Mutations in a minibinder against a flavodoxin-like domain

The target is a flavodoxin-like domain-containing protein from Thermodesulfobacterium.

Target sequence: MEVFYFTYTGFSEVVAREISSFLGAKPKKIETYRWPYFFWLFLSFIPYFPVKSWFEPPQEEKILVCFPKWTFNCPPVTYFLRKIRCKHLFLLVCYKGWGEDHYRKIYRSLGLTIAENVEIFFINQKTWQKDLSKIIEIFRGDDYASSRGIRPA

Starting minibinder: QDFDGLSEDDAMDLLFALAAEIVRLLLSGDPGGRPALRAAKRQFIRVASRFDADSPDDDDDDDQ

The two are predicted to dock like this:
């Protein structure tokens, strides 16, 4: 599984490095313009709006993307998702405990245009270690949880 | 209950109102409007950063 991340202050990078350590993966940064937060915040009000970003081309069928929830949109990640294809997409969204349903709707819709399966997990920034531990347990239990021998969606 | 725990709807209304005010000030082009624009930008960031993850006004000890 490949792990990609976008971060503004470094928090989402911390989460990405922790999950990458568990997965035995190298975390790969999604780079973009160095704009003031105000510009990103203003653009985040436009769902689905991409802003150009730069990243290593994904090579695996399982892609995990760790990124922050800004209002309605994280534009560099929206650009990344529009430029890739994979079989299984995992979104690890850092948030502050609100607007989960709205973000899930937006990014599930976008993710299903580029992947066969989309799973979205939310990590509250305040309790991130506890939330991440629960997600890690889900990843460990995947092969044990299904008598069908396939990954849950 | 509404102290700093604005409901999602109230926070959204405030953010839209601030965004609209910022657009209005930018479009007016009035040089005398720069302090108001700066104040509206600061308020917009302050409100949003309470809800946005990985944001500079988060737990930043902001001393700029």
């Amino acid at each position: 599984m490949e792990v990609f991340y976008f971060t503004y202050t470094g928090f989402s990078e911390v989460v990405a490095r922790e999950i990458s350590s568990f997965l035995g993966a190298k975390p790969k940064k999604i780079e973009t313009y160095r704009w003031p937060y105000f510009f990103w915040l203003f653009l985040s009000f436009i769902p689905y709006f991409p802003v150009k970003s730069w990243f290593e081309p994904p090579q695996e069928e399982k892609i995990l993307v760790c990124f922050p929830k800004w209002t309605f949109n994280c534009p560099p990640v929206t650009y990344f998702l529009r430029k890739i294809r994979c079989k299984h997409l995992f979104l690890l969204v850092c948030y502050k405990g609100w607007g989960e349903d709205h973000y899930r709707k937006i990014y599930r819709s976008l993710g299903l245009t580029i992947a066969e399966n989309v799973e979205i997990f939310f990590i509250n920034q305040k309790t991130w270690q506890k939330d991440l531990s629960k997600i890690i347990e889900i990843f460990r239990g995947d092969d044990y949880a299904s008598s069908r021998g396939i990954r849950p969606a | 209950q509404d102290f700093d725990g604005l409901s999602e709807d109230d926070a959204m209304d405030l953010l839209f109102a601030l965004a609209a005010e910022i657009v209005r000030l930018l479009l007016s082009g009035d040089p005398g409007g720069r302090p108001a624009l700066r104040a509206a930008k600061r308020q917009f960031i302050r409100v949003a950063s309470r809800f946005d993850a990985d944001s500079p006004d988060d737990d930043d000890d902001d001393d700029q």

All structures and changes in binding described here are computed predictions, not measurements.

Round 1 makes the mutation Ala48Leu in the binder's second helix, and the variant ranks lower than the starting design, which remains the incumbent. Ala48 rests against the target's Leu41, whereas the leucine variant cannot be placed reliably on the target. There may be too little room here for a larger side chain.

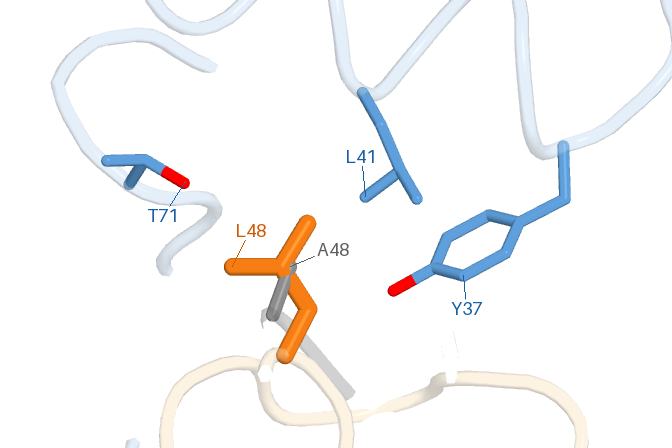
Ala48Leu near the target's Tyr37, Leu41 and Thr71, with the old side chain gray, the new one orange and target residues blue. Throughout, dashed lines are the polar contacts of just the one model drawn; the text goes by what most predictions agree on, which may be fewer bonds.

In round 2, Asp58Glu leaves predicted affinity about the same and is not kept. Neither acid at this loop position holds a lasting contact with the target. The binder's Phe51 loses a backbone hydrogen bond to the target's Trp98, at no evident cost.

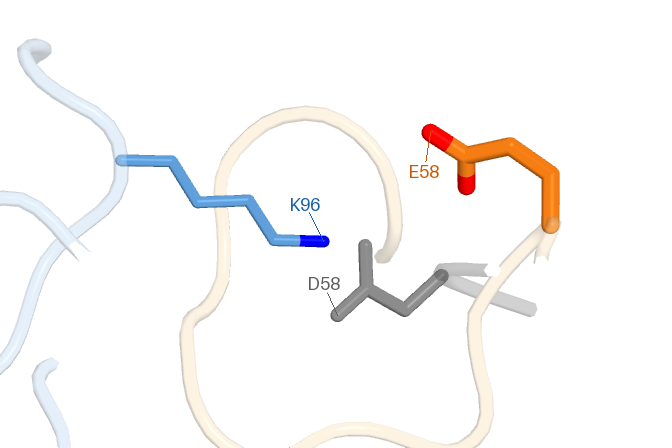
Asp58Glu and the target's Lys96, with the old binder overlaid on the new pose.

Round 3 tries Asp54Glu, which outperforms the incumbent in silico and replaces it. Both of these loop residues hydrogen-bond to the target's Thr7, Thr9 and Ser12 side chains and to the backbone of Tyr8, Thr9, Gly10 and Ser12. Such a cluster of donors suits a carboxylate, and the corresponding loop in flavodoxins holds a phosphate. Glutamate leans on Thr9 instead of Tyr8, while the binder's Asp52 gains a hydrogen bond to the side chain of the target's Thr71. The extra methylene may let both acids settle more comfortably.

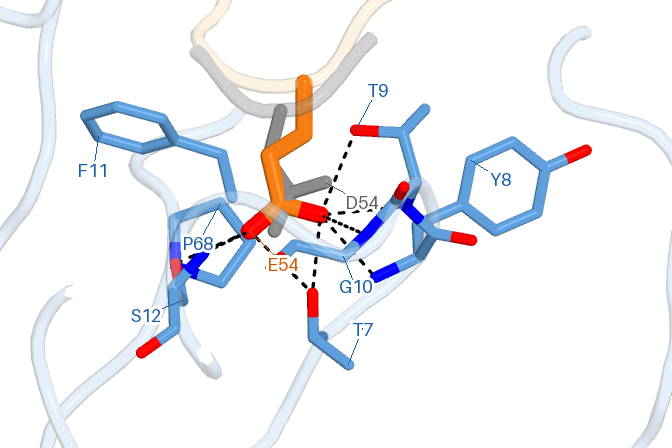
Asp54Glu with the target's Thr7 through Ser12 and Pro68.

With Glu54Arg in round 4, predicted affinity is far lower. The glutamate's hydrogen-bond network gives way to a complex that cannot be modelled with any certainty. Arginine is bulky, positive and itself a donor, so it is probably mismatched to a pocket lined with donors.

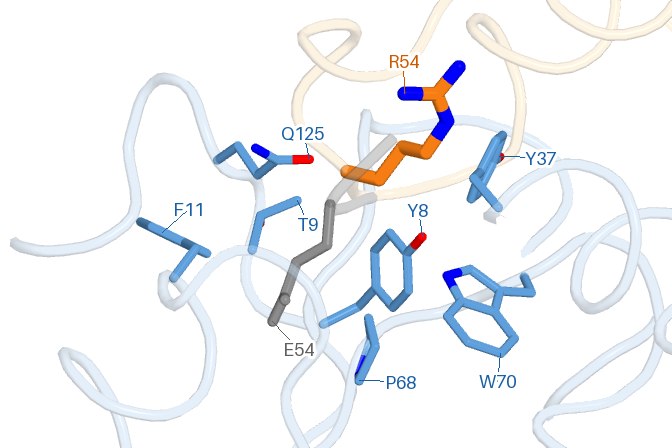
Glu54Arg with target residues including Tyr8, Thr9, Phe11 and Pro68.

Round 5 combines Glu8Phe in the first helix with Ser49Asn in the second, and the pair ranks lower. Phe8 still touches the target's Trp98, and Asn49 retains the backbone hydrogen bond to its Lys96. However, the binder's Met12 and Asp52 lose their packing against the target's Trp98 and Tyr37, respectively. These indirect losses may matter, but neither mutation can be singled out.

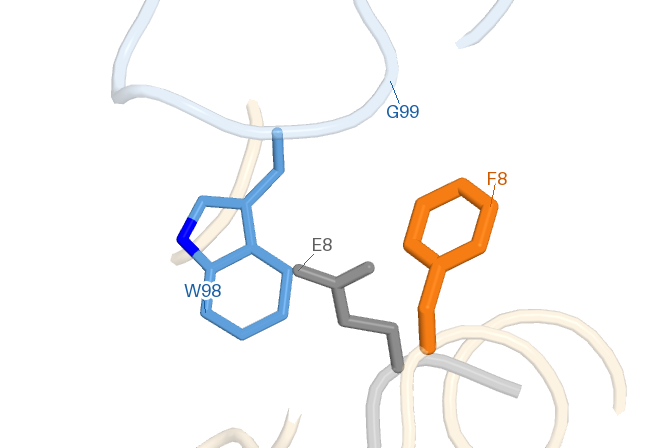
Glu8Phe beside the target's Trp98 and Gly99.

Glu54Asn, in round 6, underperforms in silico by a wide margin. Asparagine keeps some hydrogen bonds but loses those to the target's Thr9 side chain and the backbone of Gly10, Ser12 and Gln125. Since the similarly sized aspartate makes all of these, the missing negative charge is the likely cause.

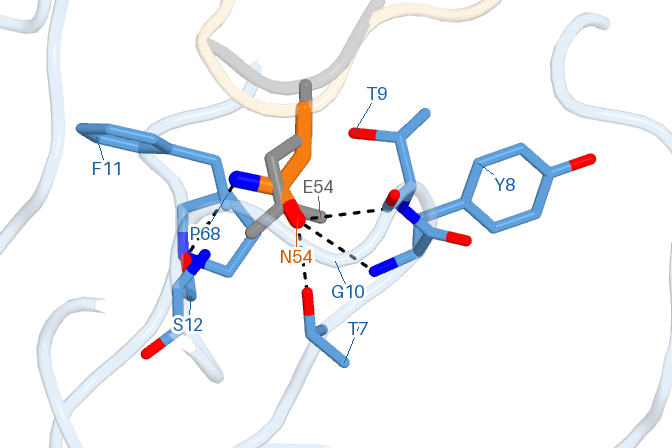
Glu54Asn with the target's Thr7 through Ser12 and Pro68.

Round 7 pairs Ile22Arg with Glu54Lys and ranks far lower. Ile22, in the first helix, had lain against the target's Phe38, and Glu54 had filled the polar pocket; now no dependable binding arrangement emerges. Charge reversal at 54 could be sufficient, given round 4, so the effect of Arg22 remains unknown.

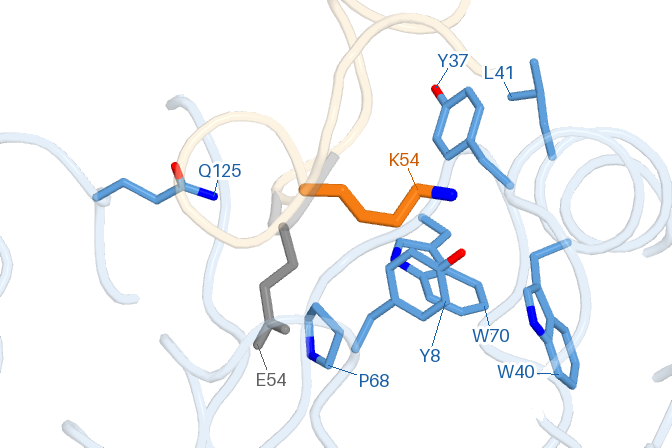
Glu54Lys with target residues including Tyr8, Tyr37, Pro68 and Trp70.

Round 8 introduces Ala19Phe in the first helix. Predicted affinity is higher, and the variant, which retains Glu54, becomes the incumbent. Alanine only grazes the target's Phe42, whereas phenylalanine meets both Phe42 and Phe45. The ring plausibly fills a gap over this aromatic helix and buries more nonpolar surface.

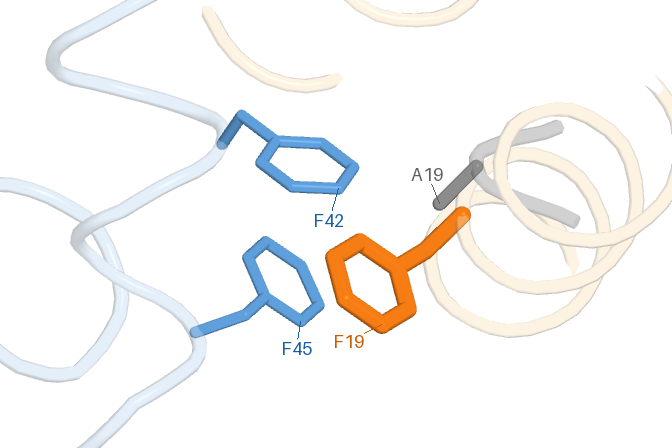
Ala19Phe beside the target's Phe42 and Phe45.

In round 9, Glu54Thr ranks far below the incumbent. Threonine gives up the glutamate's network, leaving a backbone hydrogen bond to the target's Thr9 and a contact with Tyr37. The adjacent binder residue Ala53 also loses its hold on the target's Trp70 and Cys94. A short, neutral side chain apparently cannot anchor this loop.

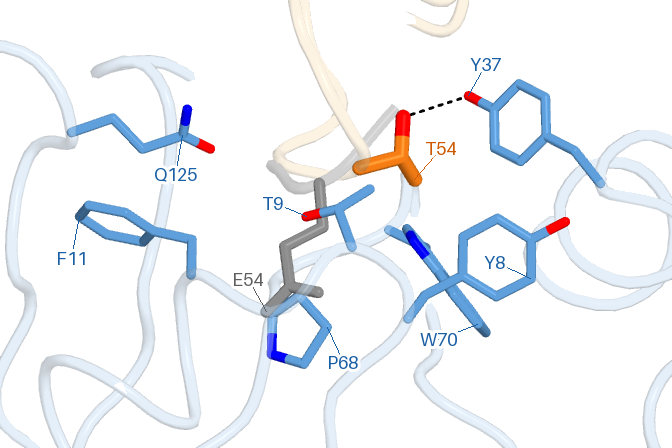
Glu54Thr with target residues including Thr9, Phe11 and Tyr37.

Round 10 applies Glu54Asp and Asp59Gly together, and predicted affinity is lower. Aspartate occupies the pocket and even adds a hydrogen bond to the backbone of the target's Phe11, but the binder's Asp52 loses the bond to the target's Thr71 gained in round 3. Loop position 59 has no stable contact before or after. The result agrees with the earlier preference for glutamate, though the glycine may contribute.

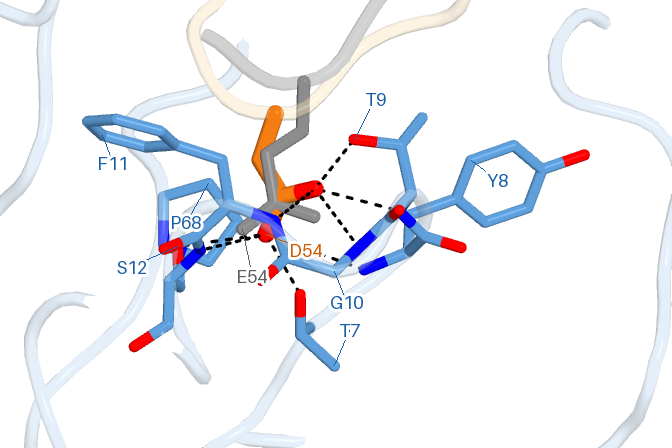
Glu54Asp with the target's Thr7 through Ser12 and Pro68.

The combination of Met12Gln and Ser55Val in round 11 underperforms in silico. In the first helix, methionine touches the target's Trp98, while glutamine contacts Phe72 instead. In the loop, valine stays against the target's Tyr37 but lacks the serine's hydrogen bond to Lys96, and the binder's Asp52 loses its backbone bond to that lysine too. Either the poorer cover for the tryptophan or the lost bonds could be responsible.

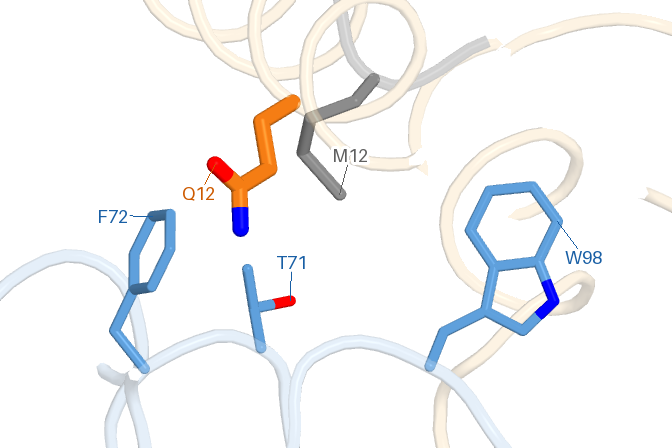
Met12Gln near the target's Thr71, Phe72 and Trp98.

Round 12 changes both helices with Val23Thr and Ala48Gly; the variant ranks higher and becomes the incumbent, carrying Glu54 and Phe19 forward. Direct contact actually diminishes: Thr23 only skims the target's Phe42, and Gly48 its Tyr37 and Leu41, where valine and alanine had sat against Phe42 and Leu41. Elsewhere, the binder's Ala53 reaches the target's Gln125, and its Asp58 forms a salt bridge with Lys96 and a hydrogen bond with Gln125. Less bulk at 48 may let the binder reseat, which would fit round 1, but the mutations are not tested separately.

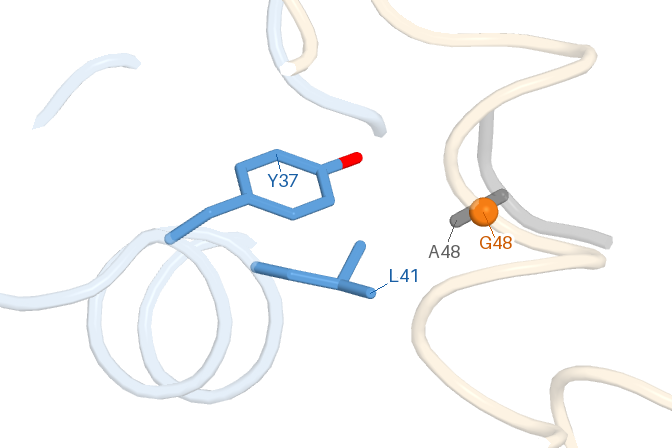
Ala48Gly beside the target's Tyr37 and Leu41.

Ser49Met in round 13 performs on a par with the incumbent in silico and is set aside. Methionine adds contact with the target's Tyr37 and preserves the bond to Lys96, which needs only the binder's backbone. The binder's Asp58 loses its hydrogen bond to the target's Gln125.

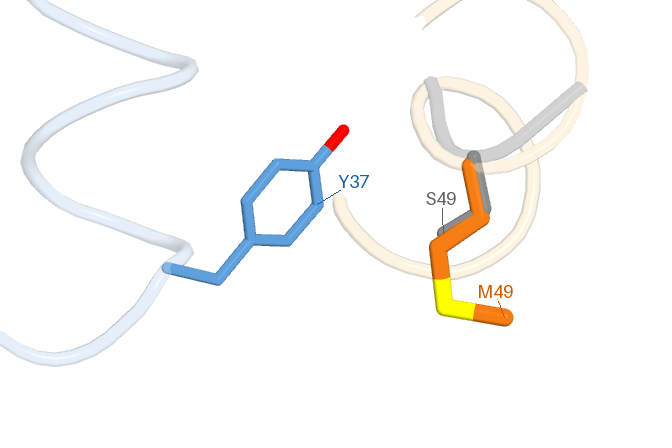
Ser49Met beside the target's Tyr37.

Round 14 shortens a second-helix side chain with Ile45Val, which ranks about level and is not adopted. Both branched, nonpolar residues lie against the target's Tyr37 and Phe38, so the extra carbon of isoleucine seems dispensable.

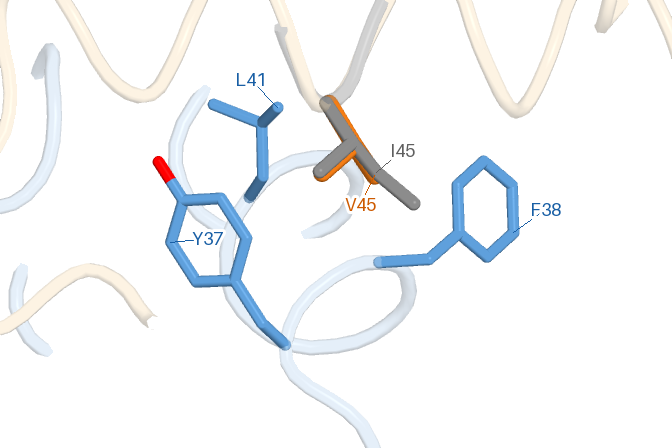
Ile45Val with the target's Tyr37, Phe38 and Leu41.

For Ser49Ala with Phe51Tyr, in round 15, predicted affinity is lower. Ala49 keeps the backbone bond to the target's Lys96 and adds another to Tyr37. Tyr51, at the end of the second helix, meets the target's Trp98 as phenylalanine does, and the binder's Leu15 joins it. Against these gains, the binder's Ala53 and Asp58 lose the target's Gln125. The contacts do not clearly explain the decline or assign it to either mutation.

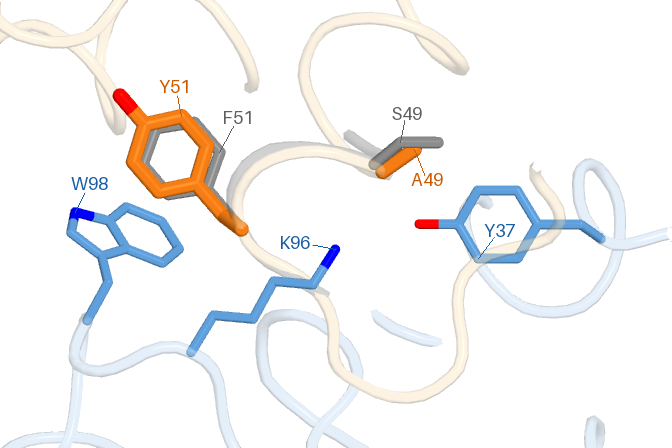
Ser49Ala and Phe51Tyr with the target's Tyr37, Lys96 and Trp98.

In round 16, Ser55Ala makes no appreciable difference to predicted affinity, and the incumbent stays. Alanine touches the target's Tyr37 just as serine does. The binder's Asp58 loses its links to the target's Lys96 and Gln125, suggesting that they account for little of the gain in round 12.

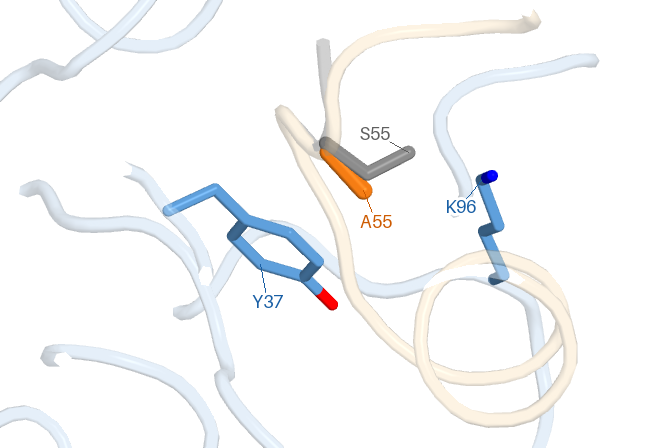
Ser55Ala with the target's Tyr37 and Lys96.

Round 17 tests Pro56Ala with Asp58Ser, and the pair ranks alongside the incumbent without displacing it. Proline's contact with the target's Tyr37 is exchanged for a faint approach to Tyr8 and Thr9, and Ser58 keeps neither the salt bridge nor the hydrogen bond. This stretch of loop appears to contribute little.

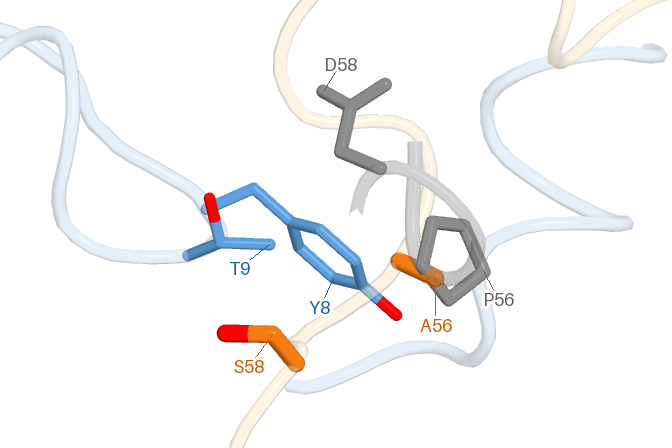
Pro56Ala and Asp58Ser with the target's Tyr8 and Thr9, the old binder overlaid on the new pose.

Pro56Ile, in round 18, is likewise neutral in silico and is not retained. Isoleucine settles against the target's Tyr8 and Thr9 in place of Tyr37, and the binder's Glu54 also reaches Tyr8, while Asp58 again lets go of the target. The position evidently tolerates several nonpolar shapes.

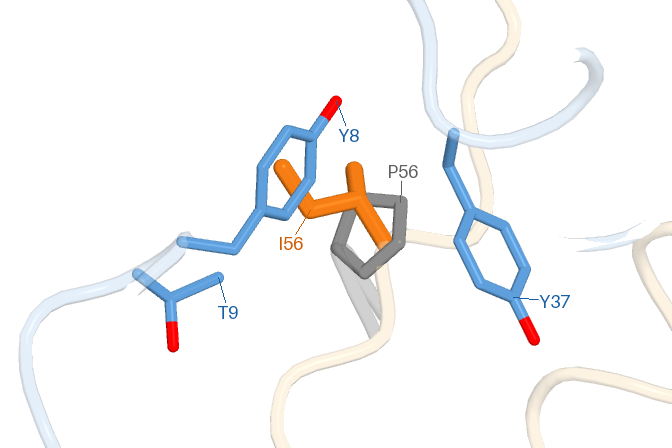
Pro56Ile with the target's Tyr8, Thr9 and Tyr37.

Round 19 makes Glu8Asp, which leaves predicted affinity essentially unchanged, so the incumbent stands. Either acid touches the target's Trp98, and the difference in length seems unimportant.

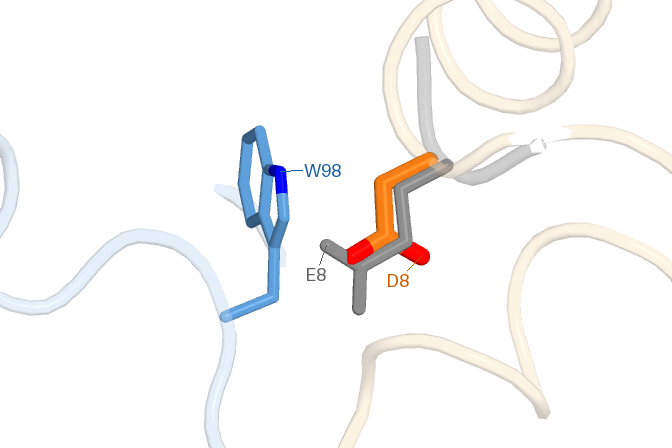
Glu8Asp beside the target's Trp98.

The best design overall is the incumbent from round 12, carrying Ala19Phe, Val23Thr, Ala48Gly and Asp54Glu. It ranks far higher than the starting design, and its interface is predicted with confidence.

Final minibinder: QDFDGLSEDDAMDLLFALFAEITRLLLSGDPGGRPALRAAKRQFIRVGSRFDAESPDDDDDDDQ

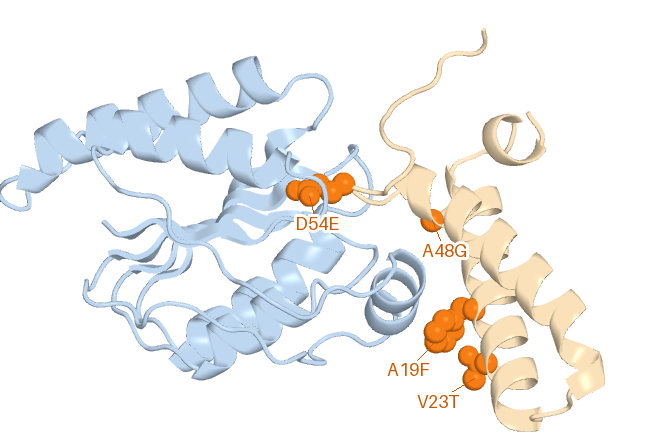
The final complex, with the target pale blue, the binder pale orange and side chains that differ from the start as orange spheres.

The predictions favor, above all, a carboxylate at binder position 54 in the target's pocket from Thr7 to Ser12. Glutamate is preferred to aspartate, and every neutral or positive replacement tried belongs to a design that ranks far lower. Beside it, the binder's Asp52 hydrogen-bonds to the target's Tyr37 and Thr71, and Ala53 fits against Pro68, Cys94 and Tyr95, although neither is varied.

The predictions also favor nonpolar cover for the target's helix bearing Tyr37, Phe38, Leu41, Phe42 and Phe45. The binder supplies it through Leu15, Phe16, Phe19, Ile22, Phe44 and Ile45, with the ring at 19 a gain on its own and valine acceptable at 45. Position 48 appears best kept small, with leucine avoided. The binder's Met12 and Phe51 cover the target's Trp98; altering either accompanies lower predicted affinity, though only in paired mutations. Binder positions 55, 56 and 58 tolerate several changes, and the salt bridge to the target's Lys96 appears optional.